Engineering an antibody Fv against the leucine-responsive regulatory protein

The target is the leucine-responsive regulatory protein of Gammaproteobacteria: MELSERVGLSPSATLRRVQDLERKGVIKGYRAVLDNQQMGVGFVAYVSIGLASHSKHAQLGFEEHVRFVDQVVECHNITGSNEYLLRVETQDLAAYKAFHADVLGECEHVKAITTMVVMDTPKDER

The starting Fv has these variable domains: VH: EVQLLESGGGLVQPGGSLRLSCAASGFSFFVYPMSWVRQAPGKGLEWVSAITSLSRRIYYADSVKGRFTISRDNSKNTLYLQMNSLRAEDTAVYYCAKRGYHKRGLSFWGQGTLVTVSS VL: DIQMTQSPSSLSASVGDRVTITCRASQSVLNFFNWYQQKPGKAPKLLIYAGDKLESGVPSRFSGSGSGTDFTLTISSLQPEDFATYYCQQNITLQTTFGQGTKVEIK

Computed backbone of the complex, before any changes:
């Protein structure tokens, strides 16, 4: 309803346009954009991960390792000297310390961990 | 030291309900996935349910879907299993288990709590 | 469901014997595979993880091998305290499954 008013179409025409985008694969899905403070997320970091080996076994092992880790909200395979960039969200620094020690620090294949704390997000158009 | 302490087991009639609790200590509970595993008398191990560290993913064995609900309260370091519509085949010792990282599977287990479903 | 089939279901052996237990998965689990020991009246204990890695505090007479679908637990020299039931497990996801168990009895 509200979207149809903004684009100048009837509700039924808007729905058909949205469904067409979904069929074409232009819209891959939906998710809510949440307020971190209200969700209890007080610490955000990007974490660069270097593996000890470039083997497929090491990469698959790391990717499966983080797949079930709720604090890791993004995992990107990247170019450069390290293999992965993670976005990690925790309640506070103390929670990040526990995550870093128990989840990242004991990972078999991880050689290097570089934490880049997000101080501010002046632009976020994702 | 890691400790997992199950409670809430007992005797219940078919169709009844129980809520199991598992008190955790000695580790950062909120970063670990947790599981329930059961063992019927004289039988093998059967995985029941699992929950991720912040409850964003929850899984059930087909035998318990729709009847059991896993949950956790990280502020109390406690894992729960709500068991409804209990059947005789649910009779078992129920274990709380911590999933370890780095392919360790269920790295630490509690001592279990007995649930008996009998008329 | 990934079915895990252990062999044998039970065995009897003397102290000092080499004991081998096998486990077959119905589809590849890569090396997301564990062995557990359970003594009567006790909770299971992790022995071997990632197919071949020894958990801390586990005696070196225990070893694991295999990957994909076929896995083996070996006890190189059986001791009296090794009387137990042994379970294999796949953990490629949180939806894990166990083998039916192998009971090891000491003569």
């Amino acid at each position: 309803m509200e979207l149809s008013e903004r684009v100048g179409l009837s509700p039924s025409a808007t729905l058909r346009r949205v469904q067409d985008l979904e069929r074409k694969g232009v819209i891959k899905g939906y998710r809510a954009v949440l307020d971190n403070q209200q969700m209890g997320v007080g610490f955000v970091a990007y974490v660069s991960i270097g593996l000890a080996s470039h083997s497929k076994h090491a990469q698959l092992g790391f990717e499966e390792h983080v797949r079930f880790v709720d604090q890791v909200v993004e995992c990107h395979n990247i170019t450069g000297s390290n293999e992965y960039l993670l976005r990690v969200e925790t309640q506070d620094l103390a929670a990040y310390k526990a995550f870093h020690a128990d989840v990242l620090g004991e990972c078999e294949h991880v050689k290097a961990i570089t934490t880049m704390v997000v101080m501010d997000t002046p632009k976020d158009e994702r | 030291e890691v400790q997992l302490l199950e409670s809430g087991g007992g005797l219940v009639q078919p169709g009844g309900s129980l809520r199991l609790s598992c008190a955790a200590s000695g580790f950062s509970f909120f970063v670990y996935p947790m599981s329930w595993v059961r063992q019927a008398p004289g039988k093998g191990l059967e995985w029941v349910s699992a929950i991720t560290s912040l409850s964003r993913r929850i899984y059930y064995a087909d035998s318990v879907k729709g009847r059991f609900t896993i949950s956790r309260d990280n502020s109390k370091n406690t894992l729960y299993l709500q068991m409804n519509s209990l059947r005789a085949e649910d009779t078992a010792v129920y274990y709380c288990a911590k999933r370890g990282y780095h392919k360790r599977g269920l790295s630490f287990w509690g001592q279990g709590t007995l649930v008996t479903v009998s008329s | 469901d990934i079915q895990m089939t252990q062999s044998p279901s039970s065995l009897s052996a003397s102290v000092g014997d080499r004991v081998t237990i096998t486990c077959r998965a119905s589809q590849s689990v890569l090396n997301f595979f564990n062995w557990y020991q359970q003594k009567p009246g006790k909770a299971p204990k992790l022995l071997i993880y990632a197919g071949d890695k020894l958990e801390s505090g586990v005696p070196s007479r225990f070893s694991g091998s295999g990957s994909g679908t076929d896995f083996t637990l070996t006890i190189s020299s059986l001791q009296p305290e090794d009387f137990a039931t042994y379970y294999c497990q796949q953990n490629i996801t949180l939806q894990t499954t166990f083998g039916q168990g192998t009971k090891v009895e000491i003569k």

Residues are numbered sequentially along each chain, not by an antibody convention. The site centres on a target loop, Phe68 to Gln71, flanked by one helix bearing Glu64, His65 and Arg67 and another bearing Ala95, Ala98, Phe99, Asp102 and Val103. At the start, CDR-H2 surrounds target Asp70, CDR-H1 lies along the second helix, CDR-H3 reaches target His65 and Val103, and the light chain meets target Glu64 and Phe68.

All structures and effects described here are computed, not measured by experiment. Each mutant is compared with the parent, the best design up to that point.

1. Heavy-chain H102G gives a better predicted binder. In CDR-H3, His102 rests against target Glu106 and Cys107 and hydrogen-bonds to their backbone; glycine instead makes a backbone-to-backbone hydrogen bond with Glu106. Removing the side chain may let the loop settle more comfortably. This mutant becomes the parent.

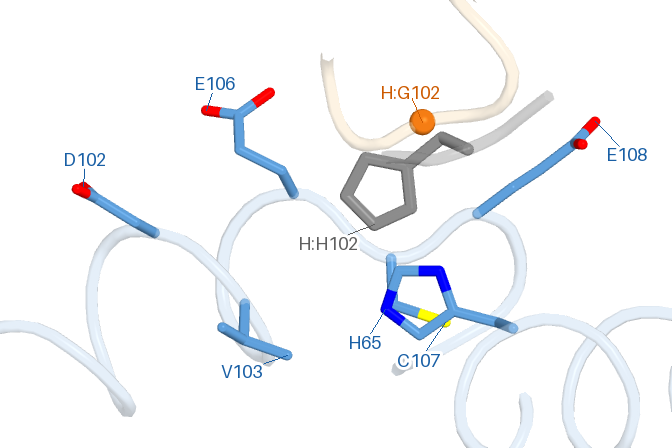
Heavy-chain H102G near target Glu106 and Cys107, with the old side chain gray, the new residue orange and target residues blue. Throughout, dashed lines are the polar contacts of just the one model drawn; the discussion ignores those that don't recur across predictions.

2. Heavy-chain L54R with light-chain L30F and I92W is expected to be a weaker binder. Heavy-chain Arg54 keeps leucine's contacts and adds a hydrogen bond to the target Glu89 backbone. Light-chain Trp92 lies against target Glu64, while light-chain Phe30 finds no lasting partner. Heavy-chain Phe30, however, loses its backbone hydrogen bond to target Gln71. New contacts can come at the price of existing ones, though no single replacement can be blamed here.

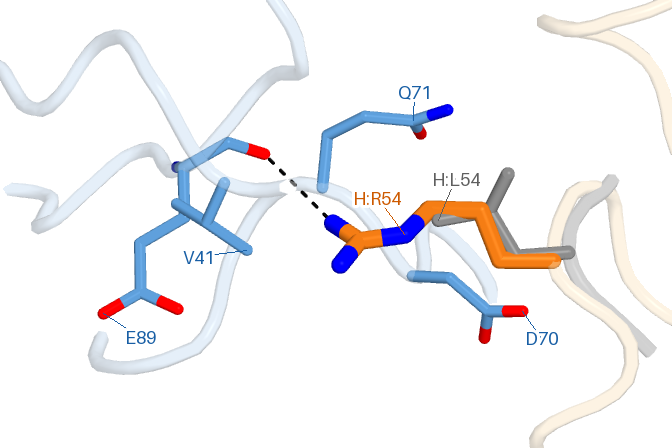
Heavy-chain L54R with target Asp70, Gln71 and Glu89.

3. Combining heavy-chain F30Y with light-chain L30P and L94I yields a poorer predicted binder. Heavy-chain Tyr30 and light-chain Ile94 preserve their predecessors' contacts. Light-chain Phe32 leaves target Gly61 and Glu64, and heavy-chain Gly102 loses its bond to target Glu106. The proline may reshape CDR-L1, but it is not tested alone.

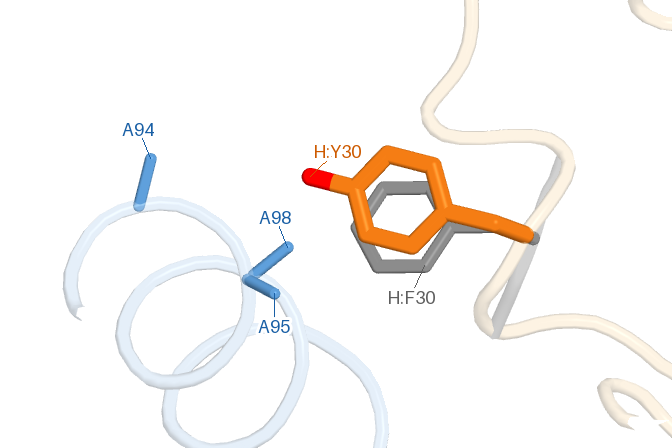
Heavy-chain F30Y beside target Ala94, Ala95 and Ala98.

4. Heavy-chain R56K leaves predicted binding about the same. In CDR-H2, lysine retains the positive charge and engages target Asp70 much as arginine does, suggesting that the guanidinium group is dispensable. The parent is kept.

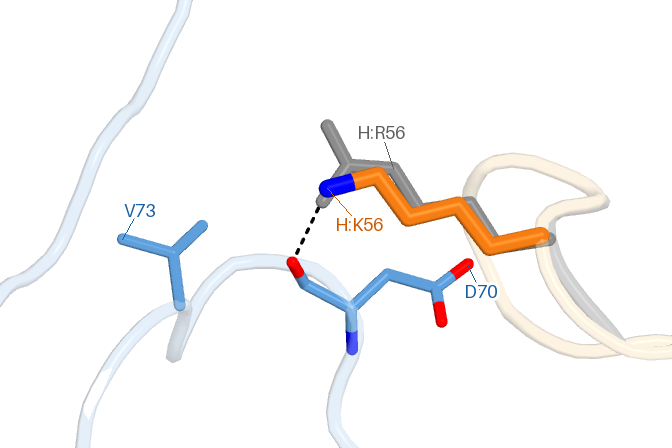
Heavy-chain R56K with target Asp70 and Val73.

5. The light-chain F32Y mutant is a poorer predicted binder. Phe32 of CDR-L1 sits against target Gly61 and Glu64, whereas tyrosine holds no stable contact. A salt bridge from light-chain Lys53 to target Glu108 also disappears. The added hydroxyl may lack room or a suitable partner where the ring meets the target.

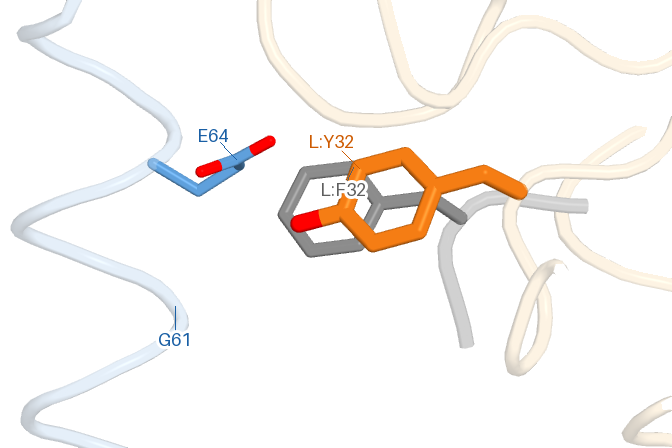
Light-chain F32Y beside target Gly61 and Glu64.

6. With heavy-chain S53E, the Fv is expected to be a much weaker binder. Ser53 of CDR-H2 hydrogen-bonds to target Gln71. Glutamate touches more of the target loop but brings its negative charge close to Asp70, and the backbone hydrogen bonds of heavy-chain Phe30 to target Gln71 and heavy-chain Gly102 to target Glu106 are lost. Repulsion and crowding probably both contribute.

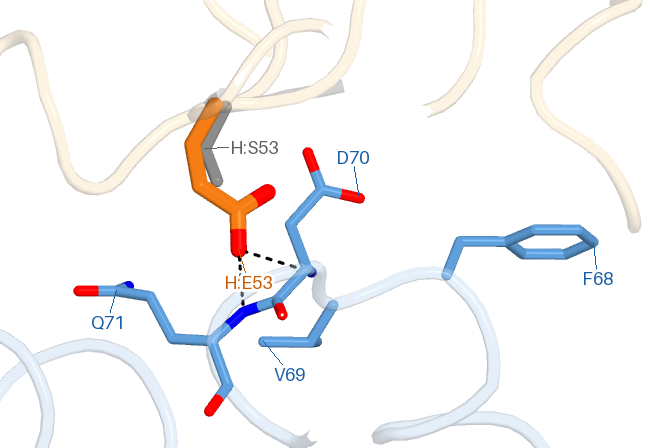
Heavy-chain S53E with target Val69, Asp70 and Gln71.

7. Predicted binding is essentially unchanged by light-chain T93V. Thr93 of CDR-L3 leans on target Phe68, which the similarly sized valine only grazes. Neither that contact nor the hydroxyl seems to matter much, and the replacement is not carried forward.

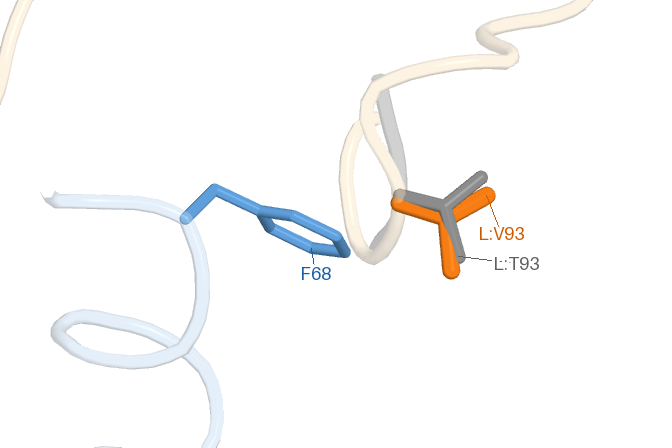
Light-chain T93V next to target Phe68.

8. Heavy-chain G102L with light-chain T93P makes a poorer predicted binder. Leucine trades glycine's backbone bond to target Glu106 for packing against His65 and Cys107, and neighbouring heavy-chain Lys103 loses its salt bridge to target Glu108. Light-chain Pro93 still meets target Phe68. A cost for bulk at heavy-chain position 102 would agree with mutant 1, although the proline may share responsibility.

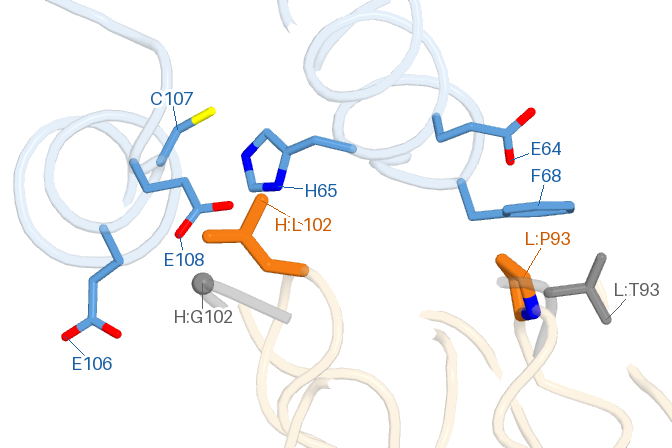
Heavy-chain G102L and light-chain T93P with target His65, Phe68, Glu106 and Cys107.

9. Heavy-chain S53T is expected to give a weaker binder. Threonine keeps the hydrogen bond to target Gln71 and adds contacts with Val69 and the Asp70 backbone. Elsewhere the packing shifts, and heavy-chain Gly102 loses its bond to target Glu106. Since no charge is introduced, the result suggests that even an extra methyl group is awkward here.

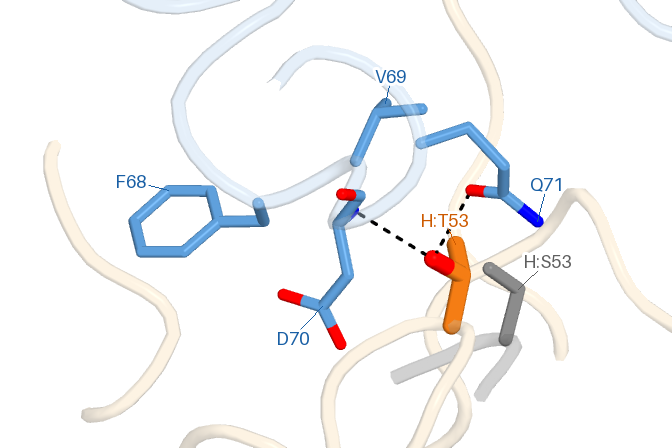
Heavy-chain S53T beside the target loop from Phe68 to Gln71.

10. The mutant carrying heavy-chain S55T and light-chain N31K and F32L is a poorer predicted binder. Heavy-chain Thr55 preserves the backbone bond to target Asp70. Light-chain Lys31 makes no persistent contact, and light-chain Leu32 only brushes target Glu64. As in mutant 5, losing the phenylalanine's packing is a plausible cause, though here it is not isolated.

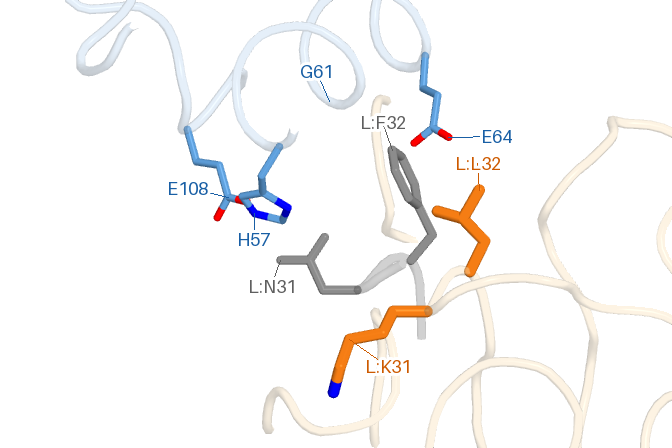
Light-chain F32L and N31K with target His57, Gly61, Glu64 and Glu108.

11. Together, heavy-chain R99K and R104K produce a far poorer predicted binder. In the parent's CDR-H3, Arg99 lightly touches target Phe68 and Arg104 forms a salt bridge with target Glu106. Neither lysine stays in contact, and the links from heavy-chain Gly102 to target Glu106 and light-chain Lys53 to target Glu108 vanish. Charge is conserved, so arginine's reach or hydrogen-bonding geometry probably matters at one or both positions.

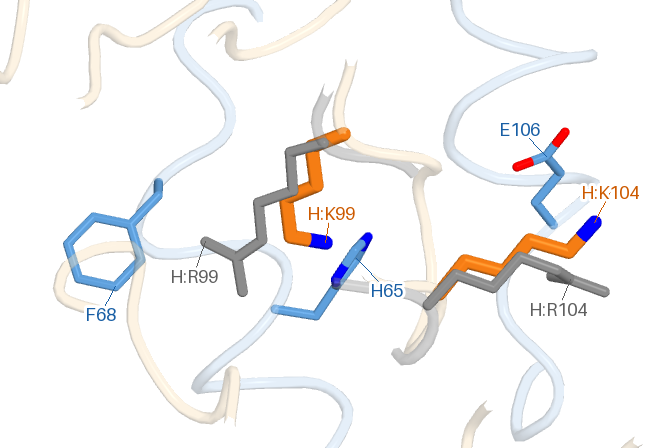
Heavy-chain R99K and R104K with target His65, Phe68 and Glu106.

12. The mutant with heavy-chain R56K and Y101L and light-chain I92V is expected to be a stronger binder. Heavy-chain Leu101 keeps tyrosine's contacts with target His65 and Val103 and also reaches Val69, so a branched aliphatic side chain seems to suit this largely nonpolar patch. Light-chain Val92 gains a backbone hydrogen bond to target Arg67, and heavy-chain Lys56 stays on target Asp70. Heavy-chain Ser28 takes over from heavy-chain Tyr32 in bonding to target Asp102. R56K alone is neutral, which points to the other replacements without separating them. All three pass into the new parent.

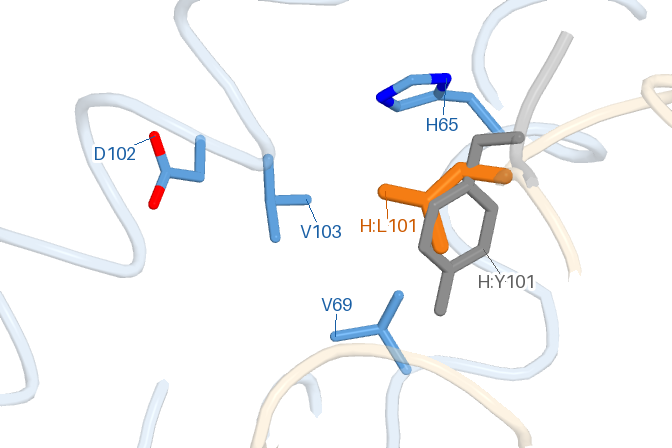
Heavy-chain Y101L with target His65, Val69 and Val103, the previous binder superimposed on the new pose.

13. Heavy-chain L101T with G102A gives a much poorer predicted binder. Threonine, smaller and more polar than leucine, touches target His65 and Glu106 but gives up Val69 and Val103, while the alanine meets target Glu108. Light-chain Val92 also loses its bond to target Arg67. Uncovering the two target valines is a likely cost, although the alanine may contribute.

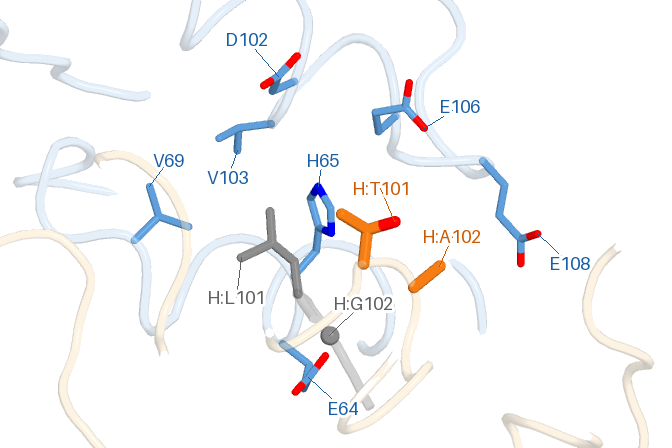
Heavy-chain L101T and G102A with target His65, Val69, Val103, Glu106 and Glu108.

14. With heavy-chain S53R and L101D and light-chain T93I, a far weaker binder is expected. The complex cannot be modelled reliably, so contacts cannot explain the result. Judging from the parent, arginine may crowd the target loop at Asp70 and Gln71, and aspartate would put a charge against target Val69 and Val103.

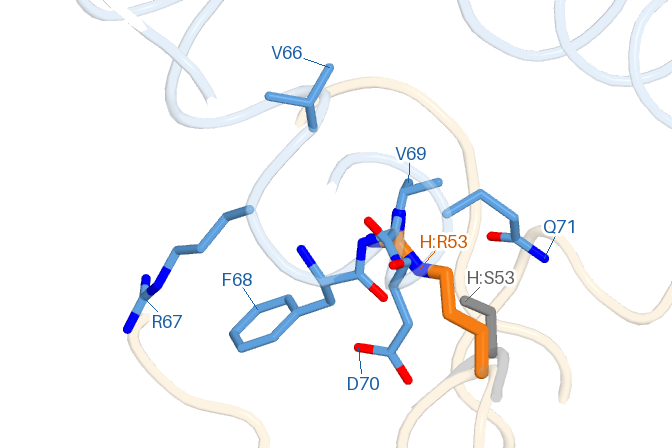
Heavy-chain S53R, superimposed on the parent's pose, with target residues Val66 to Gln71.

15. Pairing heavy-chain V31L and S53G yields a better predicted binder. In CDR-H1, Val31 contacts target Val103, whereas the longer leucine also spans Gln71, Ala98 and Phe99. Heavy-chain Gly53 gives up serine's hydrogen bonds, while heavy-chain Lys56 gains one to the target Asp70 backbone. Broader nonpolar packing may outweigh the lost bonds, and glycine may make room for it, but neither replacement is tested separately. Both are carried forward.

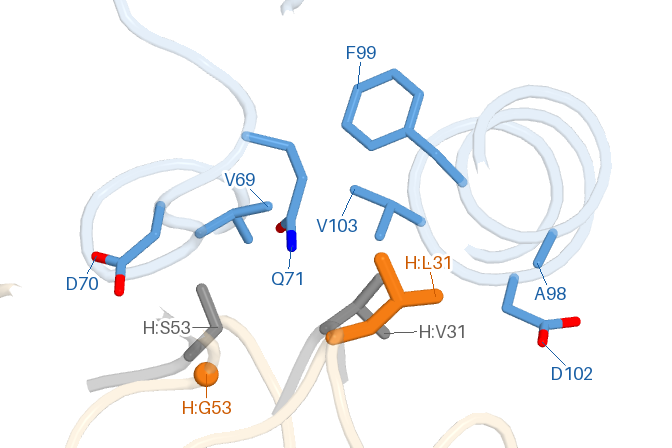
Heavy-chain V31L and S53G with target Asp70, Gln71, Ala98, Phe99 and Val103.

16. Heavy-chain P33D with L54I is expected to be a weaker binder. In CDR-H1, aspartate, like proline, only skims target Phe68. In CDR-H2, isoleucine holds target Asp70 but loses Gln71. Heavy-chain Arg99 and Leu101 also come away from target Phe68 and Val69, respectively, and a salt bridge gained between heavy-chain Arg57 and target Asp70 apparently does not compensate. Either the loss of proline's rigidity or isoleucine's different branching could be responsible.

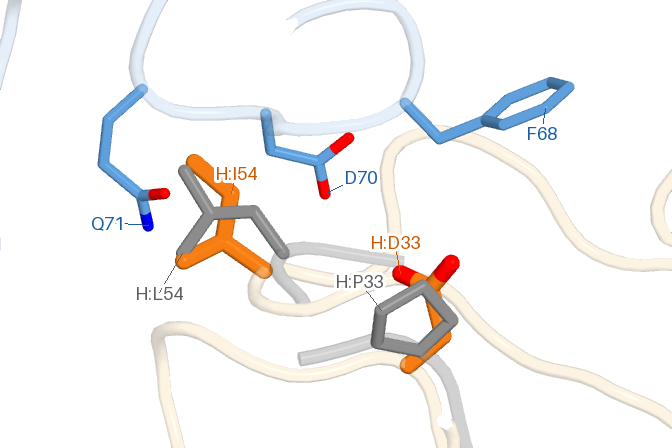
Heavy-chain L54I and P33D with target Phe68, Asp70 and Gln71.

Mutant 15 is the best design overall, a far better predicted binder than the starting Fv, with a confidently modelled interface. It carries heavy-chain V31L, S53G, R56K, Y101L and H102G and light-chain I92V.

Its sequence is: VH: EVQLLESGGGLVQPGGSLRLSCAASGFSFFLYPMSWVRQAPGKGLEWVSAITGLSKRIYYADSVKGRFTISRDNSKNTLYLQMNSLRAEDTAVYYCAKRGLGKRGLSFWGQGTLVTVSS VL: DIQMTQSPSSLSASVGDRVTITCRASQSVLNFFNWYQQKPGKAPKLLIYAGDKLESGVPSRFSGSGSGTDFTLTISSLQPEDFATYYCQQNVTLQTTFGQGTKVEIK

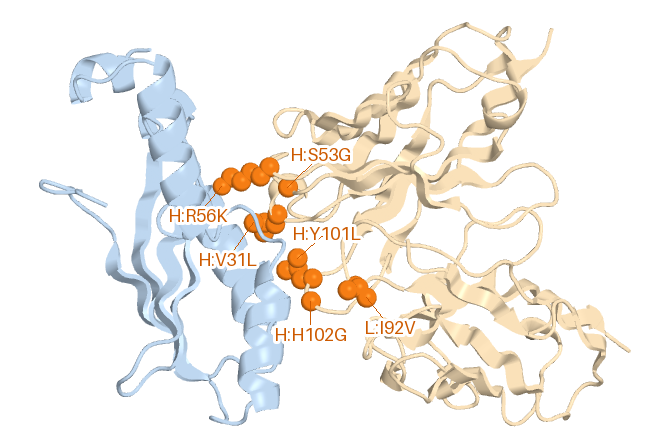
The final complex, with the target pale blue, the Fv pale orange and side chains that differ from the start as orange spheres.

The predictions favor a binder that combines nonpolar packing on the target helices with hydrogen bonds to the loop between them. Heavy-chain Phe30 and Leu31 cover target Ala95, Ala98, Phe99 and Val103, and a hydrophobic side chain such as leucine at heavy-chain 101 bridges target His65, Val69 and Val103. Heavy-chain Thr52, Leu54 and either lysine or arginine at 56 hold target Asp70, largely through backbone hydrogen bonds. On the light chain, Phe32 rests on target Glu64, the Val92 backbone bonds to target Arg67, and Leu94 meets target Phe68.

The predictions also favor very small residues at two heavy-chain positions, glycine or serine at 53 and glycine at 102, and keeping the heavy-chain arginines at 99 and 104. They disfavor bulk or negative charge at heavy-chain 53 and tyrosine at light-chain 32. On the evidence of combined replacements only, they also disfavor leucine at light-chain 32 and a small polar or acidic residue at heavy-chain 101.